# Editing an antibody Fv against a Wolbachia tetratricopeptide repeat protein

The binder covered a surface of helices and adjoining loops, rich in histidine and tyrosine, on a tetratricopeptide repeat protein from an unclassified Wolbachia. All structures and outcomes here were computed, and none was measured.

Target, possibly one domain of the protein: MFSRSLTGSKKHYDSDHFEIVKPLANLGTVYGTLGDPQKAKELFERALPIFEKHYGSGHVQVAKLLANLGIAYGALGDHKKQEELLEQALPIFEKHYGPDHPEVAKLLAELDDI

Starting Fv: VH: QVQLVQSGAEVKKPGSSVKVSCKASGYTFTDFTMHWVRQAPGQGLEWMGWIYLEDDVIQYNEKFKGRVTITADKSTSTAYMELSSLRSEDTAVYYCAREYGGQLYWGQGTTVTVSS VL: DIQMTQSPSSLSASVGDRVTITCKASQNINKDLAWYQQKPGKAPKSLISSATRLQSGVPSRFSGSGSGTDFTLTISSLQPEDFATYFCQQDYSARWTFGQGTKVEIK

Structure prediction before any mutation:
Amino acid sequence: MFSRSLTGSKKHYDSDHFEIVKPLANLGTVYGTLGDPQKAKELFERALPIFEKHYGSGHVQVAKLLANLGIAYGALGDHKKQEELLEQALPIFEKHYGPDHPEVAKLLAELDDI
Amino acid sequence: QVQLVQSGAEVKKPGSSVKVSCKASGYTFTDFTMHWVRQAPGQGLEWMGWIYLEDDVIQYNEKFKGRVTITADKSTSTAYMELSSLRSEDTAVYYCAREYGGQLYWGQGTTVTVSS
Amino acid sequence: DIQMTQSPSSLSASVGDRVTITCKASQNINKDLAWYQQKPGKAPKSLISSATRLQSGVPSRFSGSGSGTDFTLTISSLQPEDFATYFCQQDYSARWTFGQGTKVEIK
């Protein structure tokens, strides 16, 4: 059970604090694996702006979250959004891993299946 | 505040090795790529490689062909660059730089002089 | 590796001049290009990322343009503090490369 604490602050930590949001992204992956793409999508969407703020856009961890979100959209029937998100992630994967890396090949295979 | 503090200047003989350190503070060390870039006197910038500790990805400039080794110590938030088989043309200022959102935060530089 | 070629190698200019520096990539790099300023004895300073994105704290007289293979850094009205060496750099590939630099000197 995840618990929250506030220490003398005017506003709550949990909307902007990366350490709170990182477990939610991991939980989103678990919900996707368990066949609940709606819950996975909700958790990934909540995490994405905090990841972008923490890592900066163009970071491989942001690209991984975009790819996971795309897969969740695809499982919900939105293949246009799936394609958009996977295509957004692809150049970041290529830059980080190199074009011949298995992670890039995996992402390309996902795009081909759309 | 992001800070990168590098080890001090070194004078080395040809054929020896140098290991430059870069201590990071003000951010989560393992979450961001650390680059190494050098600059010979009066010359431009030359990228040597980078390391990302969360997934252990390391990339090297092929020019150095196994002479450069980039490592890091997570417990001290310190990155290292070791250059072996030194030659006079390796005389340069060596920089570490942390990447965030397409922007680099640079260390102060470490002068390495290779002479007999 | 992707070669980055800057023009000119150096230039002399007066305060108030418009200065243009070009950078050409040996292949398409989309907009994955950065510009840096370096003064003697100092580490480089980021000016522009993604070809056109001005970095925080950089004066608006600096601008970047281009995509693909041809890129330009423009200083609209040169100031005394702008005399420095300027470098372009591609981050399209994991193996970064820099241009050879353009030295901007006072006339």
């Amino acid at each position: 059970m995840f618990s929250r604490s506030l220490t003398g602050s005017k506003k709550h930590y949990d909307s902007d604090h990366f350490e709170i949001v990182k477990p939610l992204a991991n939980l989103g992956t678990v919900y996707g694996t368990l066949g609940d793409p709606q819950k996975a999508k909700e958790l990934f969407e909540r995490a994405l702006p905090i990841f972008e703020k923490h890592y900066g856009s163009g970071h491989v961890q942001v690209a991984k979250l975009l790819a996971n979100l795309g897969i969740a959209y695809g499982a919900l029937g939105d293949h246009k959004k799936q394609e958009e998100l996977l295509e957004q992630a692809l150049p970041i994967f290529e830059k980080h891993y190199g074009p011949d890396h298995p992670e890039v090949a995996k992402l390309l295979a996902e795009l081909d299946d759309i | 505040q992001v800070q990168l503090v590098q080890s001090g200047a070194e004078v080395k003989k040809p054929g020896s090795s140098v290991k430059v350190s870069c201590k990071a503070s003000g951010y989560t060390f393992t979450d961001f790529t650390m680059h190494w870039v050098r600059q010979a006197p009066g010359q431009g910038l030359e990228w040597m490689g980078w390391i990302y500790l969360e997934d252990d990805v390391i990339q090297y400039n092929e020019k150095f062909k196994g002479r450069v080794t980039i490592t890091a110590d997570k417990s001290t938030s310190t990155a290292y660059m070791e250059l072996s088989s030194l030659r006079s043309e390796d005389t340069a200022v060596y920089y570490c730089a942390r990447e965030y959102g397409g922007q680099l935060y640079w260390g102060q530089g470490t002068t390495v002089t290779v002479s007999s | 590796d992707i070669q980055m070629t800057q023009s000119p190698s150096s230039l002399s200019a007066s305060v108030g001049d418009r200065v243009t520096i070009t950078c050409k990539a040996s292949q398409n790099i989309n907009k994955d290009l950065a510009w840096y300023q370096q003064k003697p004895g100092k580490a480089p300073k980021s000016l522009i990322s993604s070809a056109t994105r001005l970095q925080s704290g950089v004066p608006s007289r600096f601008s970047g343009s281009g995509s693909g293979t041809d890129f330009t850094l423009t200083i609209s009205s040169l100031q005394p503090e702008d005399f420095a060496t300027y470098f372009c750099q591609q981050d399209y590939s994991a193996r970064w490369t820099f241009g050879q630099g353009t030295k901007v000197e006072i006339k």

HC and LC denote the heavy and light chains, numbered sequentially rather than by an antibody scheme. At the start, HC D31, F32 and Y100 gathered around target Y55, while HC W50, Y52, D55 and V57 surrounded target H96. LC D32 and D91 met target K95. Each variant was made from and compared with the reference, the best design up to that point.

## 1. HC F32R/Q59D

With HC F32R/Q59D, predicted affinity fell sharply. HC F32, in CDR-H1, had packed against target H54 and Y55, while HC Q59, in CDR-H2, only grazed target H96 and Y97. The variant could not be placed with confidence, and the effects of the two new charges could not be separated.

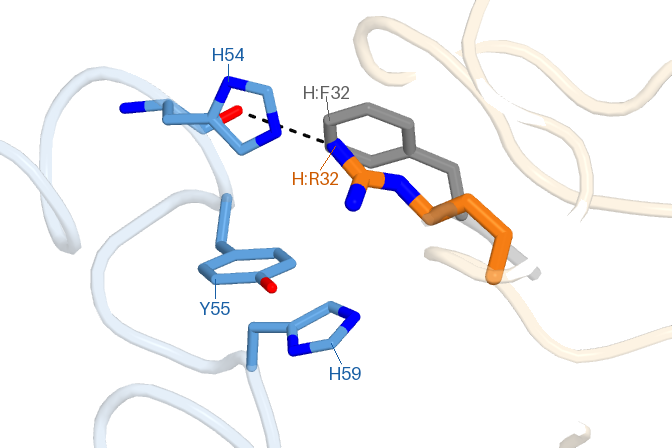
HC F32R beside target H54, Y55 and H59, with the old side chain gray, the new one orange and target residues blue. Dashes in these pictures mark polar contacts in a single prediction; the text follows the consensus of the predictions, so the two can differ.

## 2. HC Y52L/Q59V

HC Y52L/Q59V was predicted to be strongly deleterious. HC Y52, in CDR-H2, had lain against target H59, V60 and H96 and hydrogen-bonded to target Q61. Leucine lacks both the ring and the hydroxyl, a plausible cost, but no reliable pose emerged and HC Q59V may have contributed.

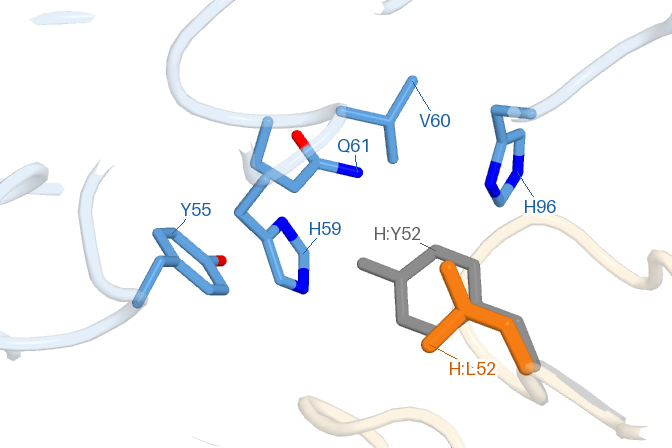
HC Y52L, laid onto the reference pose, with target Y55, H59, V60, Q61 and H96.

## 3. HC Y52D/L53T

Predicted affinity fell with HC Y52D/L53T. The aspartate packed against and hydrogen-bonded to target H96, but lost the tyrosine's contacts with target H59, V60 and Q61. Neither leucine nor threonine at HC 53 touched the target consistently, so the lost tyrosine seemed the likelier cause.

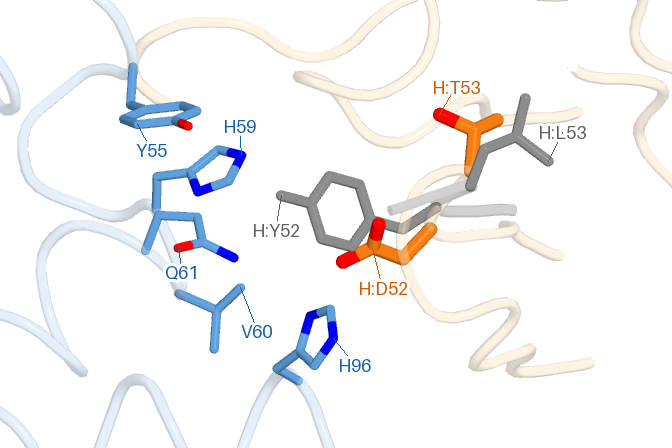
HC Y52D/L53T with target Y55, H59, V60, Q61 and H96.

## 4. HC V57Q/Y100H

HC V57Q/Y100H raised predicted affinity and became the reference. At HC 57, in CDR-H2, glutamine kept valine's packing against target H96 and Y97. At HC 100, in CDR-H3, tyrosine had hydrogen-bonded to the backbone of target K53 and rested on target Y55 and G56. Histidine bonded instead to the backbone of target H54, still resting on Y55. The smaller polar ring may have fitted better, though neither edit was tested alone.

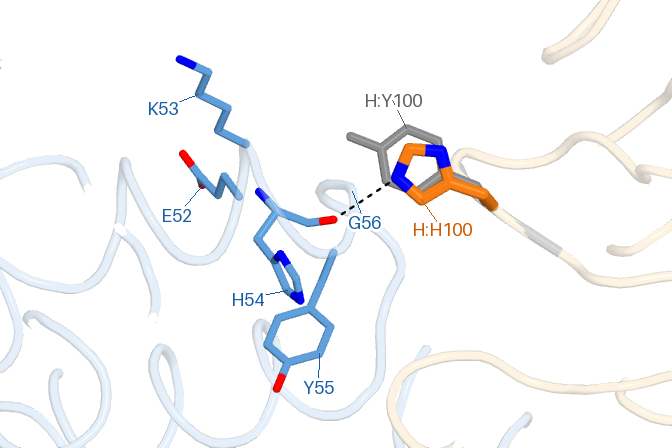
HC Y100H with target E52, K53, H54, Y55 and G56.

## 5. HC Q59D

On its own, HC Q59D was predicted to be strongly deleterious. Glutamine had brushed target H96, Y97 and G98, whereas aspartate made no lasting contact. Elsewhere, HC F32 gained packing against target H59, and HC D55 gained a salt bridge to target K64 and a hydrogen bond to target Y97. These contacts did not explain the loss, but the result suggested that this edit could have contributed in variant 1.

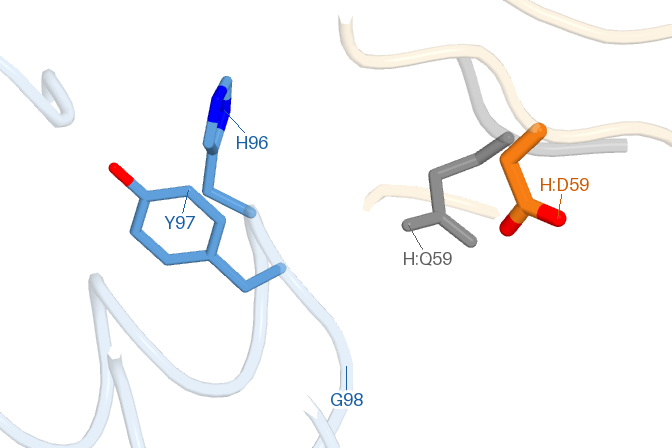
HC Q59D with target H96, Y97 and G98.

## 6. HC F32D/Y52A

HC F32D/Y52A brought a large fall in predicted affinity. The pair removed the ring lying against target H54 and Y55 along with the one spanning target H59, V60 and H96. Such short replacements probably could not cover those surfaces, although the pose was too uncertain to show it.

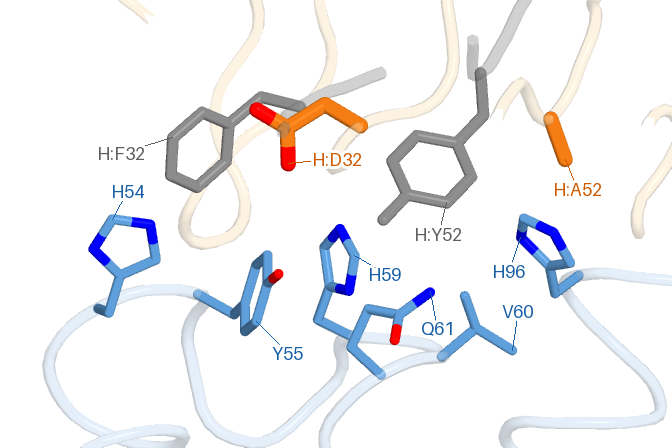
HC F32D/Y52A with target H54, Y55, H59, V60, Q61 and H96.

## 7. LC D91N

LC D91N was predicted to be neutral and was not kept. This CDR-L3 residue hydrogen-bonded to target K95 through its own backbone, both before and after the edit. A main-chain bond needs no side-chain charge, which probably explained the tolerance.

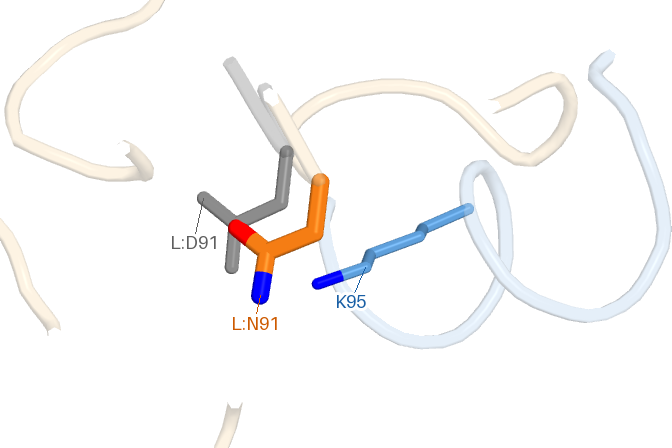
LC D91N beside target K95.

## 8. HC Y52S

Predicted affinity fell with HC Y52S. Serine only skimmed target H96, giving up the packing on target H59 and V60 and the bond to target Q61. HC E54 now packed against and hydrogen-bonded to target Q61, perhaps compensating in part. A hydroxyl without the ring appeared insufficient.

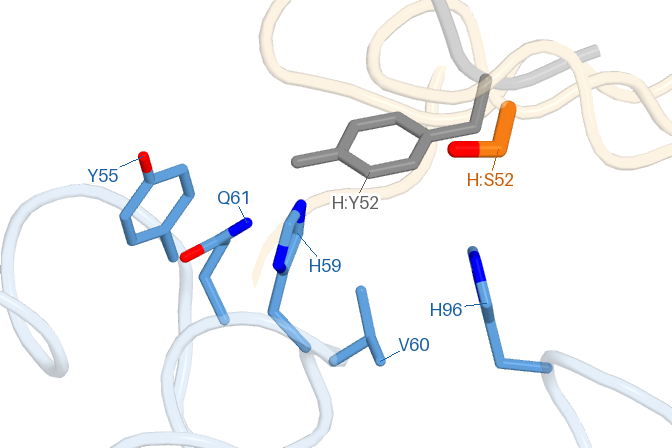
HC Y52S with target Y55, H59, V60, Q61 and H96.

## 9. HC L53P

HC L53P was predicted to be beneficial and was carried forward as the reference. Neither residue made steady contact with the target, and HC D55 even lost its packing against target H96, so contacts did not account for the gain. Proline restricts the backbone and might have steadied CDR-H2 next to HC Y52.

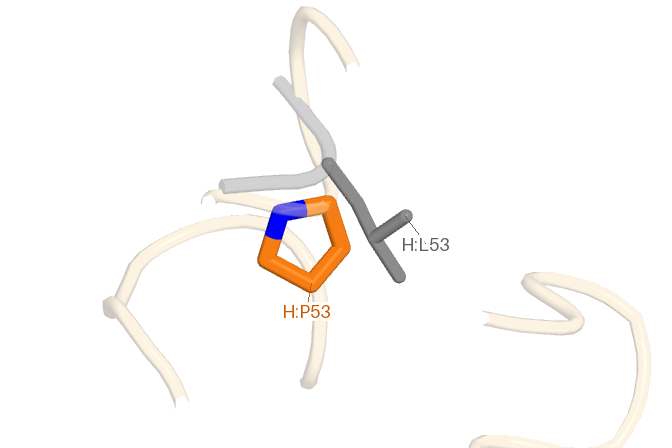
HC L53P, with no target residue near enough to be drawn.

## 10. HC F32Y/Y52A

For HC F32Y/Y52A, predicted affinity dropped steeply. No trustworthy pose was found. Unlike variant 6, this one retained a ring at HC 32, the position facing target H54 and Y55. Both lacked HC Y52, making that the natural suspect, although HC F32Y was never assessed alone.

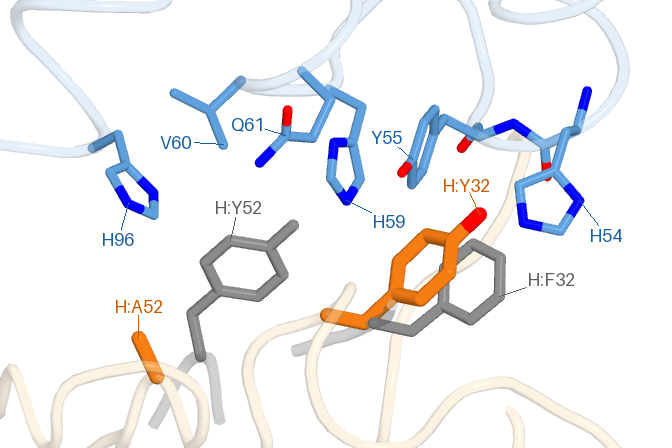
HC F32Y/Y52A, laid onto the reference pose, with target H54, Y55, H59, V60, Q61 and H96.

## 11. HC D31N and LC S93N

Together, HC D31N and LC S93N were predicted to be highly deleterious. HC D31, in CDR-H1, had hydrogen-bonded to target H54, packed against target Y55 and bonded through its backbone to target H59. LC S93, in CDR-L3, had scarcely reached target K95. Losing a carboxylate beside histidines might have mattered, but the variant's placement was too uncertain to tell.

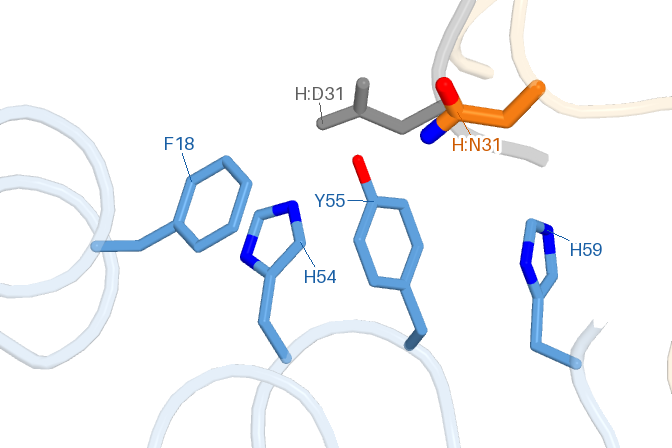
HC D31N with target F18, H54, Y55 and H59.

## 12. HC E54R/D55N

HC E54R/D55N lowered predicted affinity greatly. In the reference, HC E54 lightly touched target Q61 and HC D55 hydrogen-bonded to target H96. The edits turned an acidic stretch of CDR-H2 positive, which may have suited the nearby target histidines and lysines poorly. No dependable pose was available to check this.

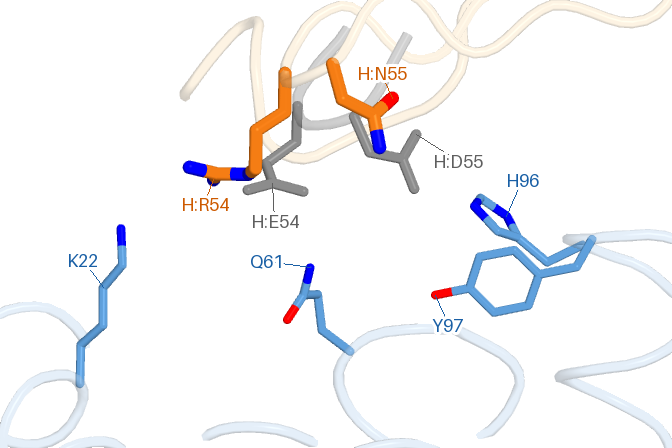
HC E54R/D55N, laid onto the reference pose, with target K22, Q61, H96 and Y97.

## 13. LC D32E/D91N

Predicted affinity rose with LC D32E/D91N, which became the reference. LC D32, in CDR-L1, no longer held its starting salt bridge to target K95 steadily. Glutamate, longer by one methylene, restored it, while LC N91 kept the backbone bond to the same lysine. Since LC D91N had been neutral on an earlier reference, the added reach probably supplied the gain.

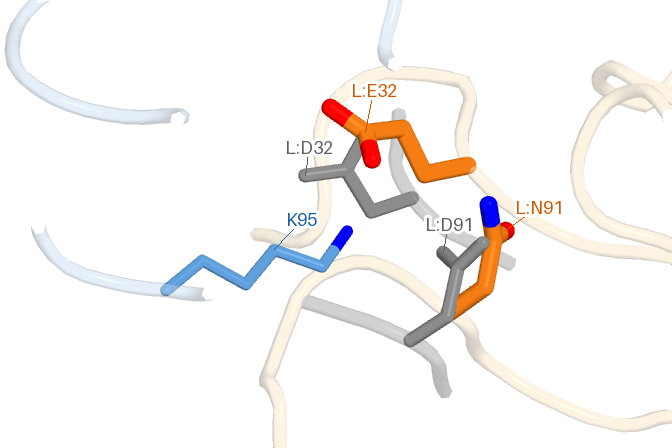
LC D32E/D91N beside target K95.

## 14. HC Y52H and LC S93E

Combining HC Y52H with LC S93E was predicted to be strongly deleterious. Histidine still packed against target H96 but no longer engaged target H59, V60 or Q61, suggesting that its ring was too small. LC E93, like the serine, only grazed target K95 and formed no salt bridge.

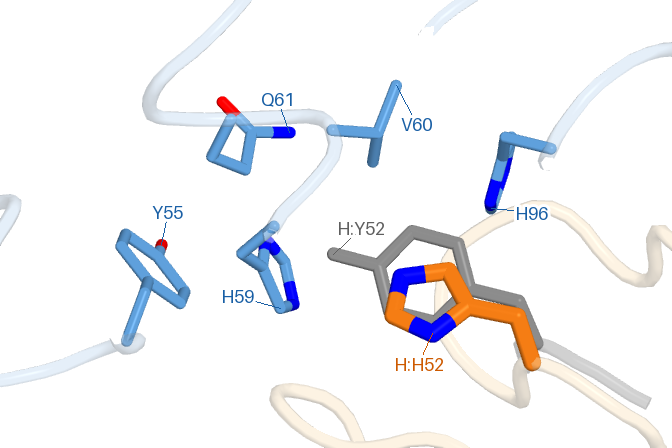
HC Y52H with target Y55, H59, V60, Q61 and H96.

## 15. HC D31N and LC N91F

With HC D31N and LC N91F, predicted affinity fell a long way. Yet HC N31 kept the aspartate's contacts with target H54, Y55 and H59, and LC F91 kept the backbone bond to target K95, leaving the loss unexplained. The recurrence of HC D31N from variant 11 hinted that its charge mattered, but the bulky phenylalanine could also have been responsible.

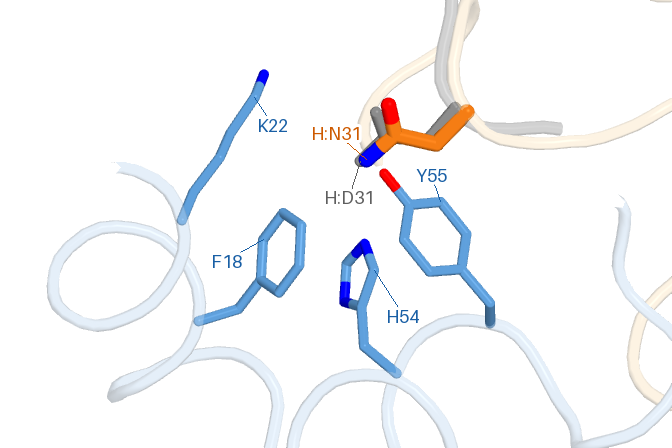
HC D31N with target F18, K22, H54 and Y55.

## 16. HC Y52R

HC Y52R was predicted to be severely deleterious. Arginine engaged only target H96, packing against it and hydrogen-bonding to its side chain and backbone. The pose shifted: HC F32 and H100 gained packing on target H59 and Y55, respectively, but HC D31 lost its bond to target H54, and HC D55 and Q57 lost their bond and packing, respectively, at target H96. The long, charged side chain seemed to unsettle the wider interface.

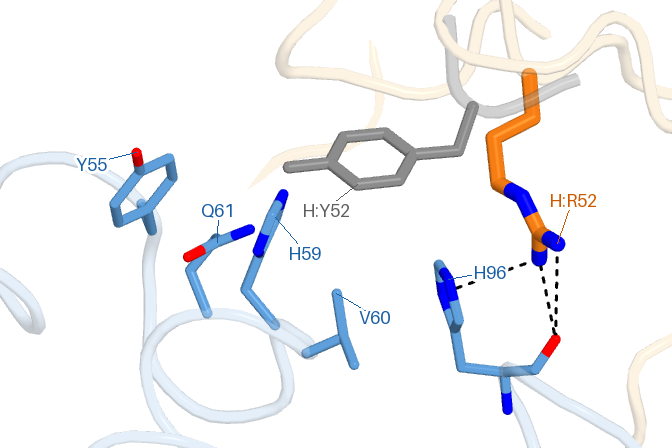
HC Y52R with target Y55, H59, V60, Q61 and H96.

## 17. HC Y52W

Predicted affinity fell sharply with HC Y52W. Tryptophan packed against target H59, V60, Q61 and H96 but lacked tyrosine's hydrogen bond to Q61. That bond alone was an unlikely explanation, since serine had also lost it at smaller cost on an earlier reference. The larger ring may also have fitted poorly.

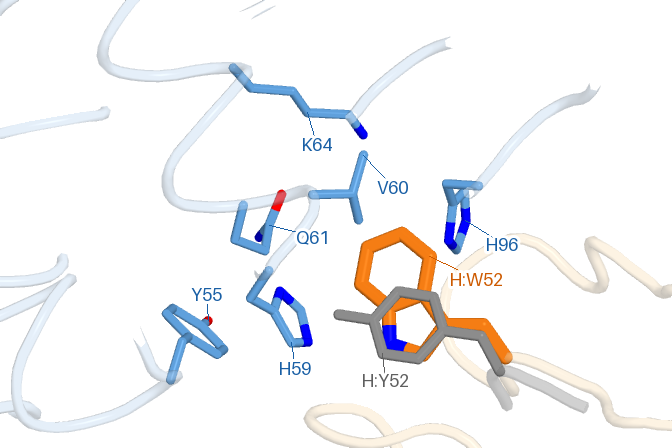
HC Y52W with target Y55, H59, V60, Q61, K64 and H96.

## 18. HC Y52D/H100G

HC Y52D/H100G caused a large drop in predicted affinity. As in variant 3, the aspartate contacted only target H96. HC H100 had by now only light contact with target K53, H54 and Y55, and glycine just grazed Y55. HC F32 lost its packing on target H54, while HC Q59 gained hydrogen bonds to the backbone of target K95 and H96. The fall exceeded that in variant 3, so HC H100 may have helped, though the references and partner edits differed.

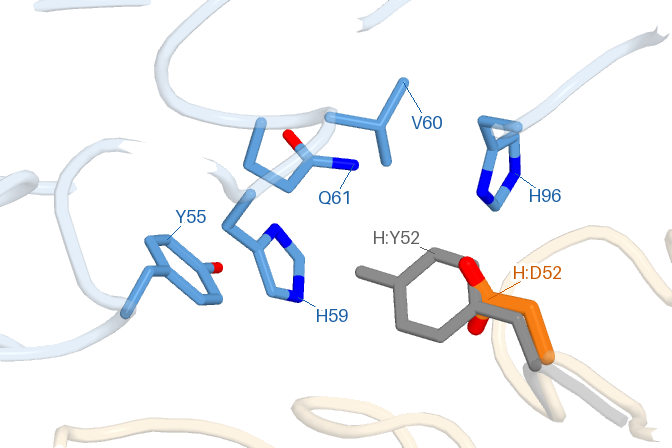
HC Y52D with target Y55, H59, V60, Q61 and H96.

## The final design and what the target wants

The best design was variant 13, carrying HC L53P/V57Q/Y100H and LC D32E/D91N. Its interface was modelled with confidence, and its predicted affinity was far above that of the starting Fv.

Final Fv: VH: QVQLVQSGAEVKKPGSSVKVSCKASGYTFTDFTMHWVRQAPGQGLEWMGWIYPEDDQIQYNEKFKGRVTITADKSTSTAYMELSSLRSEDTAVYYCAREHGGQLYWGQGTTVTVSS VL: DIQMTQSPSSLSASVGDRVTITCKASQNINKELAWYQQKPGKAPKSLISSATRLQSGVPSRFSGSGSGTDFTLTISSLQPEDFATYFCQQNYSARWTFGQGTKVEIK

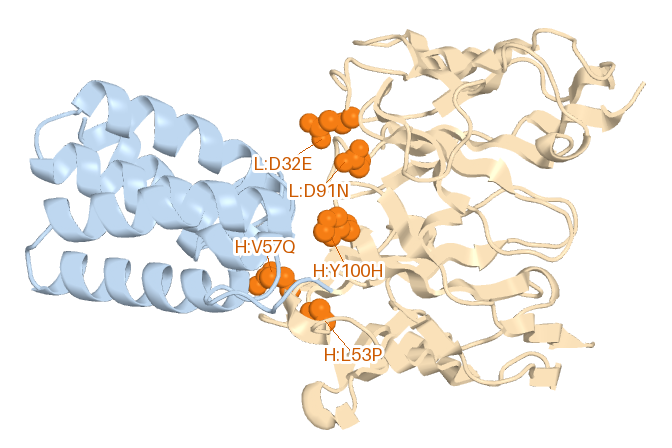
The final complex, with the target pale blue, the binder pale orange and side chains that differ from the start as orange spheres.

Most clearly, the predictions favored tyrosine at HC 52, its ring spanning target H59, V60 and H96 and its hydroxyl reaching target Q61. Every variant that replaced it fared worse. Around target H96, they favored retaining the HC W50 ring, the HC D55 hydrogen bond and the packing of HC Q57. Near target H54 and Y55, the preferred design held an acidic HC D31, an aromatic HC F32 and histidine at HC 100, although these were only tested in paired edits.

At target K95, the predictions favored an acid long enough for a salt bridge, LC E32, supported by the backbone of LC 91 and packing from LC A94. Proline was preferred at HC 53 despite making no steady contact. The predictions argued against replacing HC Y52, placing aspartate at HC 59 and, less certainly, stripping the negative charges from HC 31, 54 and 55.